The target is a TIGR02444 family protein from Spartinivicinus.

Target sequence: MNLNTIPQVSTTTNPFWEFSCTVYQQTEIAKTALHFQDKWQLSINFLLFCSFCSLNNKQLSQQNSLQLWQQLAQWHQEYTLQIRKLRQKLKCYSSDEEGSLLYQLIKQMELHFEYHEQQILFRHFNELDHISQKKPADLFITNTSNYLNSINQFPFQELLTALSVWFNEIIQYWQTISAKRQK

Starting minibinder: DFFFRFARLLRDLKDSNSELLKEFFDFFDKVFKYFFKDFGSFSSSFSDNFFKRMKKLYDFLKKLK

Structure prediction before any mutation:
């Protein structure tokens, strides 16, 4: 994902998108997220949503997670994944100027579809009423376990440990950014 | 000239990889049928120039199919 190519979306009032763009600029956070996508077929947007909810003390019940995934999966599988596959097939044709321009147009379209997924998720965030008393790290494991169940991914301990490490990096980075803003 | 820059590439693709061209058409056809239905709300996320480029590409794909 190349965040420098989303000019119109950066002017919206979607705090989840702003959070996502901020943490994704940290290279290790983004690299690990791509690994979850490539190896485990996880939705990076949904994982970022679990992070955002956990930092805001909001729990995704198993029912909430399933309903949200069912709505998001239709868009993700019918549009975002499809345009991504087409973009990847175009890469071997992108060596000249015309091919590169087409590839970049398709890539920009893919990024706009990802923003649409973020809007679906944030609308749902605003409807969540349950405030958890769990520590954010514990809440993140709860939220992602419910997500994994929604997609029928067995919650292997190695996966949960990797997700925990990834979220701890997000917490540390986000706390650094928040400390700078208060000064 | 923007339109003509892609026309040769897409015609070459029709000759060399008609399956990929068909995949592009089918996908854009689905997108623009959905977008025309809900264009107002979704277009606020796109620049007018970007949308016009997508529509020109879709219109050209319709003619090649």
């Amino acid at each position: 994902m190349n965040l420098n190519t989303i000019p119109q979306v950066s002017t919206t009032t979607n705090p989840f998108w702003e959070f996502s763009c901020t943490v994704y600029q940290q290279t290790e956070i983004a690299k690990t997220a791509l690994h979850f996508q490539d190896k485990w077929q996880l939705s990076i947007n949904f994982l970022l949503f679990c992070s955002f909810c956990s930092l805001n003390n909001k729990q995704l019940s198993q029912q909430n997670s399933l309903q949200l995934w069912q709505q998001l999966a239709q868009w993700h599988q019918e549009y975002t994944l499809q345009i991504r596959k087409l973009r990847q097939k175009l890469k071997c044709y992108s060596s000249d100027e015309e091919g590169s321009l087409l590839y970049q147009l398709i890539k920009q379209m893919e990024l706009h579809f990802e923003y649409h997924e973020q809007q679906i998720l944030f609308r749902h965030f605003n409807e969540l009423d349950h405030i958890s008393q769990k520590k954010p790290a514990d809440l993140f494991i709860t939220n992602t376990s419910n997500y994994l169940n929604s997609i029928n991914q067995f919650p292997f301990q190695e996966l949960l440990t990797a997700l925990s490490v990834w979220f701890n990096e997000i917490i540390q980075y986000w706390q650094t950014i928040s400390a700078k803003r208060q000064k | 000239d923007f339109f003509f820059r892609f026309a040769r590439l897409l015609r070459d693709l029709k000759d060399s990889n008609s399956e990929l061209l068909k995949e592009f058409f089918d996908f854009f056809d689905k997108v623009f049928k959905y977008f025309f239905k809900d264009f107002g709300s979704f277009s606020s996320s796109f620049s007018d120039n970007f949308f016009k480029r997508m529509k020109k590409l879709y219109d050209f794909l319709k003619k090649l199919k």

All structures here are computer models of the binder with its target, and the binding outcomes are predictions drawn from them, not measurements.

## Variant 1

Problem: The starting binder is the first template, meaning the best design so far. What does L9V/N17D/E23F do to it?

Solution: This variant is predicted to boost binding and becomes the template. In helix 1, binder V9 keeps leucine's contact with target L102 and adds E98 and G99. The binder's loop residue D17 hydrogen-bonds to target Y93, which asparagine only grazed. In helix 2, binder F23 gives up a salt bridge to target K89 but lies against Q82, K85 and L86. Any of the three could contribute.

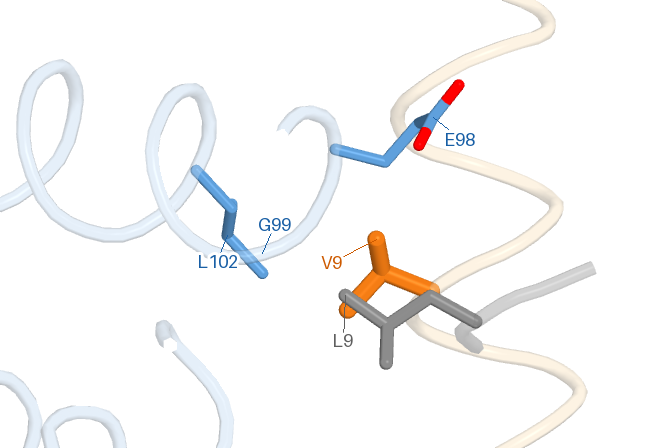
L9V beside target E98, G99 and L102, with the old side chain gray, the new one orange and target residues blue. Dashes in these pictures mark polar contacts in a single prediction; some don't hold up in repeat predictions, and the text doesn't count them.

## Variant 2

Problem: How does L20Q/F28L, in helix 2, affect binding?

Solution: It is predicted to diminish binding sharply. Binder L20 rests on target K89, L90 and Y93, whereas polar glutamine just brushes K89. Binder F28 spans target L86, I106 and M109, while the smaller leucine reaches only L86. The binder also shifts, plausibly because two hydrophobic supports weaken together.

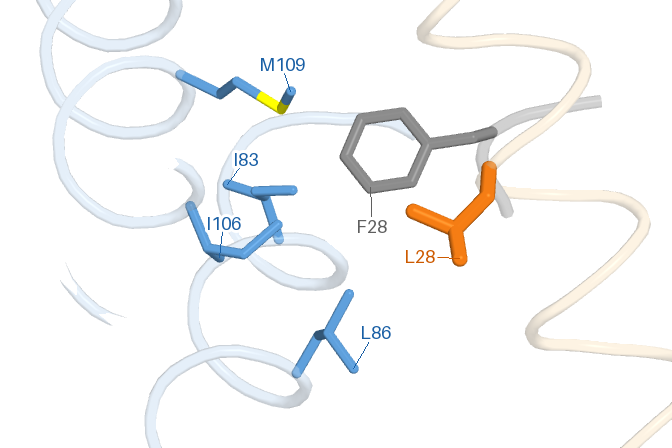
F28L with target I83, L86, I106 and M109.

## Variant 3

Problem: What follows from L13G/S43T, in helices 1 and 3?

Solution: The pair is predicted to diminish binding greatly. Binder L13 leans on target Y93; glycine loses that contact, and the binder repositions. Neither serine nor threonine at binder position 43 holds the target, so suspicion falls on glycine, which also tends to destabilize helices.

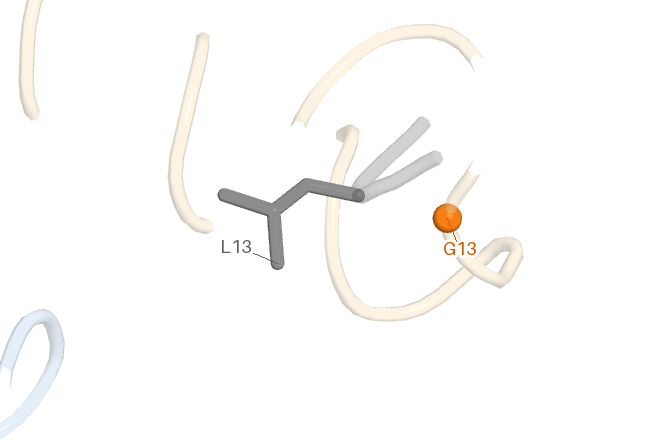
L13G, with the old binder overlaid on the new pose and no target residue near enough to draw.

## Variant 4

Problem: How does the template respond to R5F/L20R/F46L?

Solution: The substitutions are predicted to diminish binding severely. In helix 1, binder F5 contacts target Y93, D96, E98 and G99 but cannot replace arginine's salt bridges to E97 and E98. Binder R20 puts a positive charge near target K89, where leucine packed. The binder's loop residue L46 settles against target H112, and the pose changes. Poorer charge matching is a likely cause.

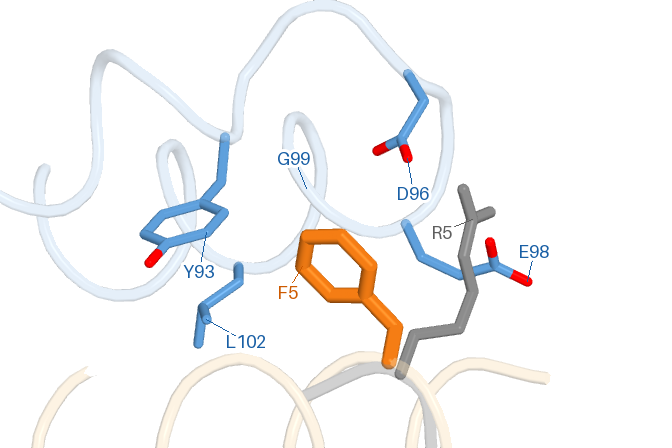
R5F near target Y93, D96, E98 and G99, with the old binder overlaid on the new pose.

## Variant 5

Problem: What is the effect of F6E/F32L, in helices 1 and 2?

Solution: This variant is predicted to diminish binding by a wide margin. Binder F6 covers target L101, L102 and L105, while glutamate meets only L101. A charge probably suits this leucine patch poorly. Binder L32 loses only phenylalanine's marginal contact with target M109.

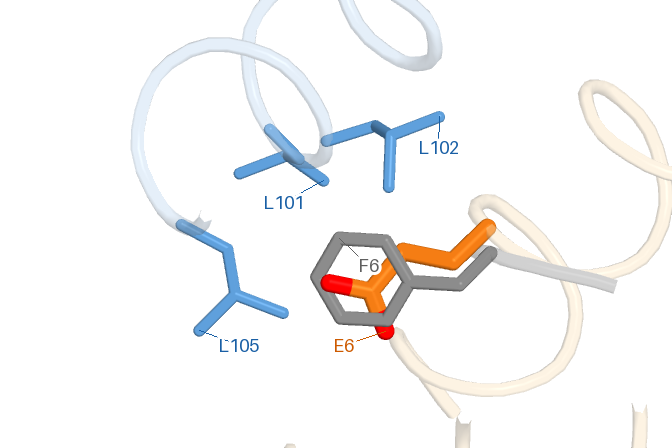
F6E with target L101, L102 and L105.

## Variant 6

Problem: How does the binder fare with D17I/F35W?

Solution: The pair is predicted to diminish binding heavily, though the model finds no reliable placement for the binder. Isoleucine's side chain cannot make binder D17's hydrogen bond to target Y93, and tryptophan adds bulk where binder F35, in helix 2, meets target W75. Without trustworthy new contacts, the cause stays open.

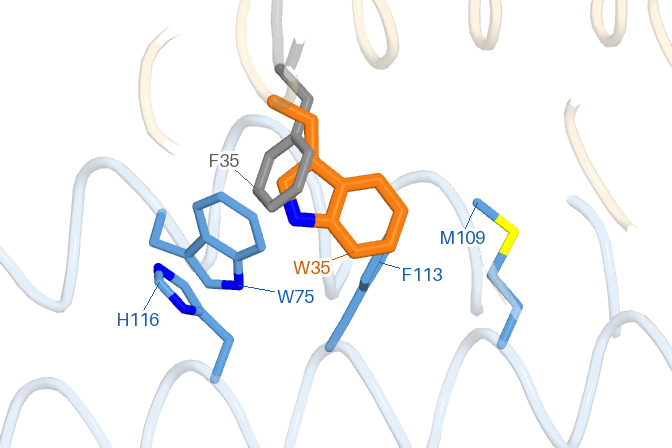
F35W with target W75, M109, F113 and H116.

## Variant 7

Problem: What happens with F24I/F50E, in helices 2 and 4?

Solution: Predicted binding is essentially unchanged, and the template stays. Binder I24 touches target L86, as phenylalanine does. Binder E50 trades packing against target Q108, M109 and H112 for hydrogen bonds to Q108 and H112, which may offset the loss.

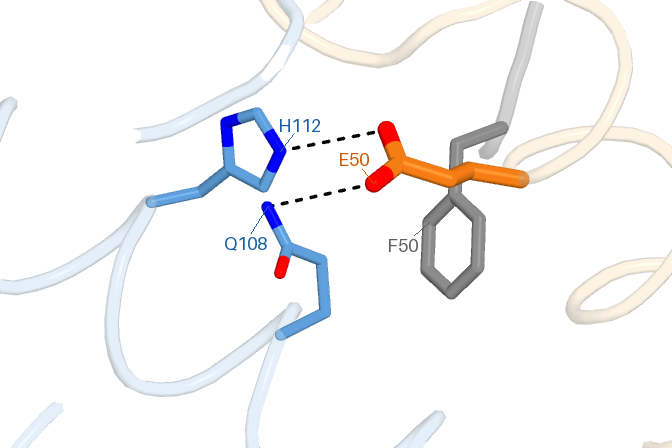
F50E beside target Q108 and H112, with the old binder overlaid on the new pose.

## Variant 8

Problem: What does F2Y/S45V, in helices 1 and 3, bring?

Solution: It is predicted to boost binding, and both substitutions join the template. Binder V45 nestles against target H112 and H116, where serine had no stable contact. Binder position 2 stays off the target with either ring. Elsewhere, binder F24 gains target L90, L102 and I106. The added nonpolar packing may explain the gain, although neither substitution is tested alone.

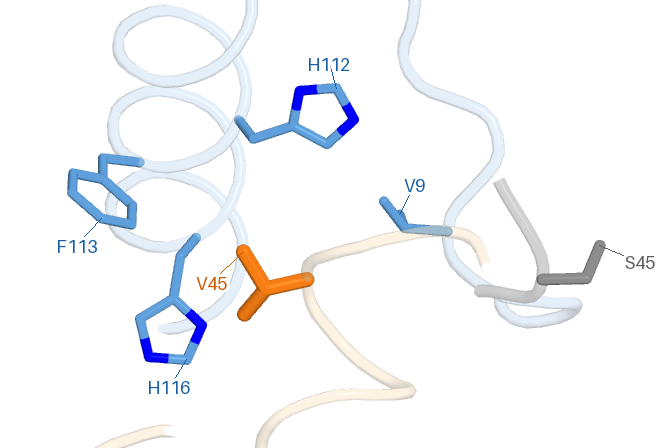
S45V near target V9, H112, F113 and H116, with the old binder overlaid on the new pose.

## Variant 9

Problem: How does F6M/S44E/L57V compare with this template?

Solution: Binding is predicted to hold about steady, so nothing is carried forward. Binder M6 preserves phenylalanine's contacts with target L101, L102 and L105, suggesting that a ring is optional here. In helix 3, binder E44 adds a backbone hydrogen bond with target Q119 and a salt bridge to R123, without net benefit. Binder position 57, in helix 4, only skims the target either way.

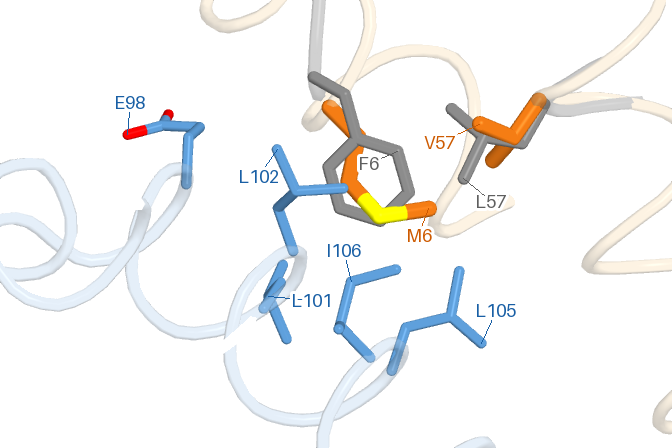
F6M and L57V with target L101, L102, L105 and I106.

## Variant 10

Problem: What comes of F27L/V45I/F46L?

Solution: The model predicts little change in binding, and the template stands. In helix 2, binder L27 keeps target Q82 and I83, loses Y79 and F113, and gains L86. Binder I45 leaves target H112 and H116 for Y115 and backbone hydrogen bonds with target S10. Binder L46 retains target H112 but loses M109 and F113. Gains and losses may cancel.

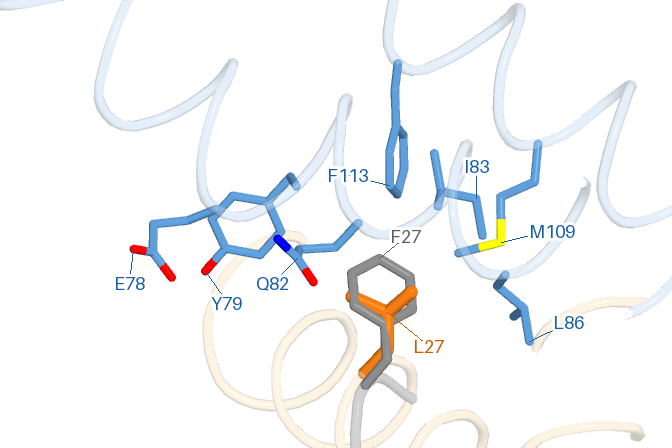
F27L with target Y79, Q82, I83, L86 and F113.

## Variant 11

Problem: Where does F27W/F28L/F46L leave the design?

Solution: This combination is predicted to diminish binding. Binder W27 keeps phenylalanine's partners and adds a hydrogen bond to the backbone of target Y79. Binder L28, however, loses target I106 and M109, and binder L46 again holds only H112. F46L also appears in the neutral variant 10, while both variants containing F28L fall behind, hinting that position 28 needs its reach.

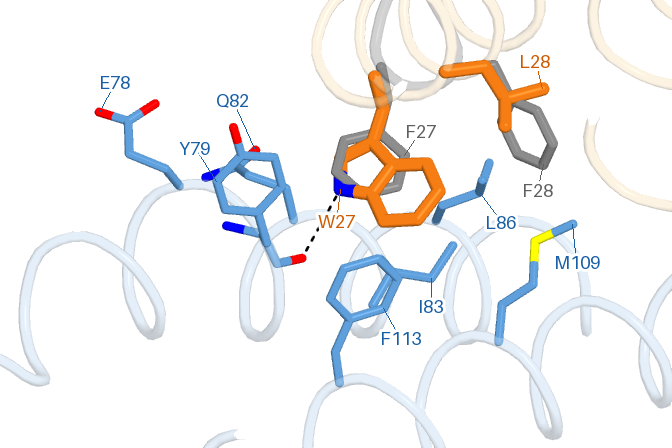
F27W and F28L with target Y79, Q82, I83, M109 and F113.

## Variant 12

Problem: What does F6Y/R8F/L10F do in helix 1?

Solution: It is predicted to diminish binding. Binder Y6 still covers target L101, L102 and L105, and binder F10 presses on L102, which leucine hardly reached. Binder F8 loses arginine's salt bridges to target D96 and E98 and finds no replacement. That loss may be responsible, though tyrosine's hydroxyl could also sit poorly among leucines.

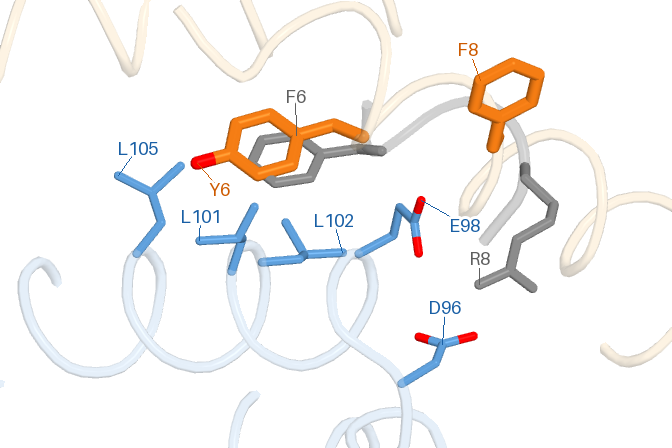
F6Y and R8F with target D96, E98, L101, L102 and L105.

## Variant 13

Problem: How does F23E/F50E change the picture?

Solution: The pair is predicted to diminish binding. Binder E23 recovers its salt bridge to target K89 but surrenders packing on K85 and L86. Binder E50 hydrogen-bonds to target H112 while losing L105, Q108 and M109. Together with variant 1, this suggests that position 23 prefers phenylalanine. F50E may also cost more here than in variant 7, where it bonded to Q108 too.

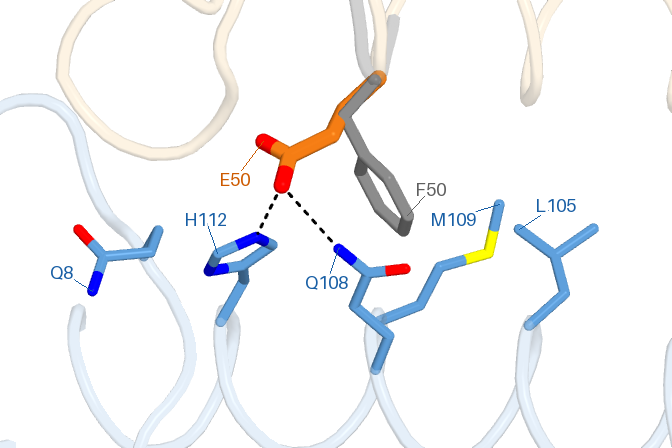
F50E with target L105, Q108, M109 and H112.

## Variant 14

Problem: What results from F24V/L57V?

Solution: These substitutions are predicted to diminish binding steeply. Binder F24 bridges target L86, L90, L102 and I106, whereas valine reaches only L86. The peripheral L57V is tolerated in variant 9, which points to F24V. Isoleucine's neutral showing in variant 7 fits: it is larger than valine, and F24 in that template packed only against L86.

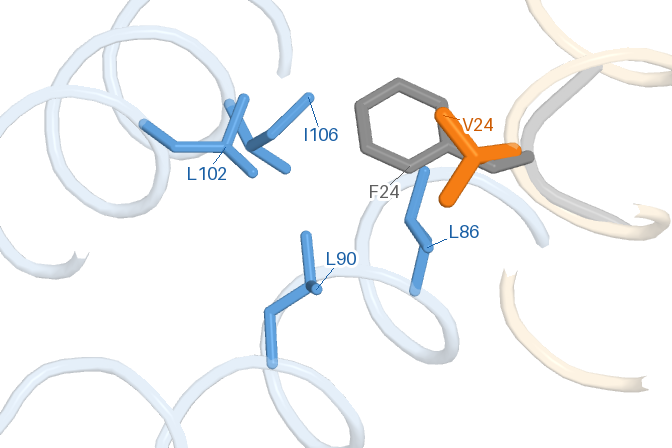
F24V with target L86, L90, L102 and I106.

## Variant 15

Problem: How does S16K/F42M, in helices 1 and 3, perform?

Solution: Predicted binding stays about level, and neither substitution is kept. Binder position 16 only grazes target Y93 as serine or lysine, and binder position 42 has no lasting target contact with either side chain.

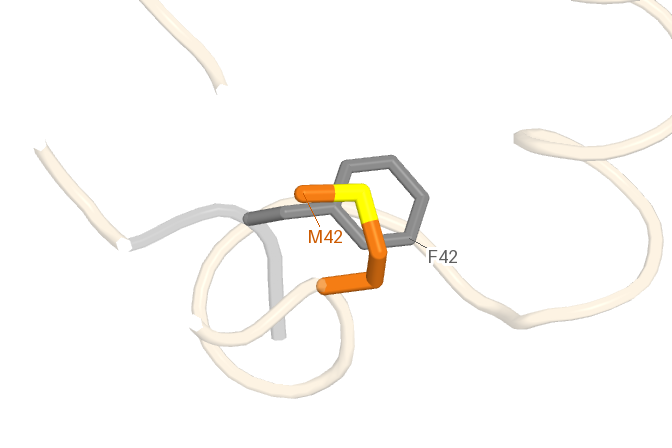
F42M, with no target residue near enough to draw.

## The final design and what the target wants

The best design is variant 8, carrying F2Y/L9V/N17D/E23F/S45V. It is predicted to boost binding greatly over the start, with a confidently modeled interface.

Final sequence: DYFFRFARVLRDLKDSDSELLKFFFDFFDKVFKYFFKDFGSFSSVFSDNFFKRMKKLYDFLKKLK

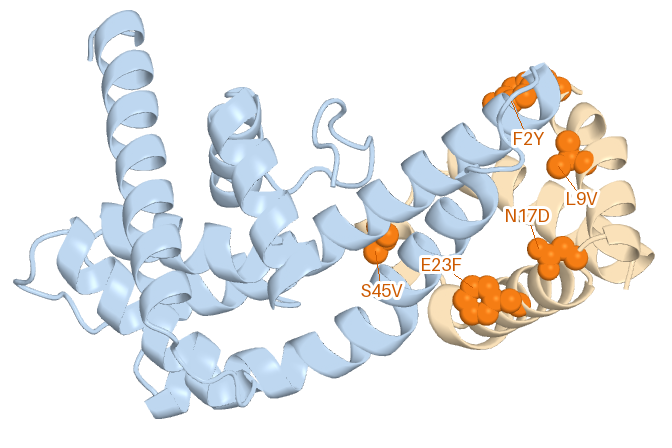
The final complex, with the target pale blue, the binder pale orange and side chains that differ from the start as orange spheres.

The predictions favor broad hydrophobic coverage of the target's helices. Binder F24 and F28 reach across target L86, L90, L102, I106 and M109, and phenylalanine is the best-supported choice at both. Binder position 6 suits phenylalanine or methionine against target L101, L102 and L105, and position 27 tolerates phenylalanine or leucine beside target I83. Binder V9, L13, L20, F23, F35, V45, F46 and F50 extend the packing, with some latitude at 45, 46 and 50.

Around this surface, the models favor arginines at binder positions 5 and 8 facing target D96, E97 and E98, and aspartate at binder position 17 bonding to target Y93.

Since every variant combines substitutions, the cautions are inferences. The predictions discourage shrinking binder F24 to valine or F28 to leucine, glycine at 13, glutamate at 6, polar or positive residues at 20, and replacing either arginine with phenylalanine.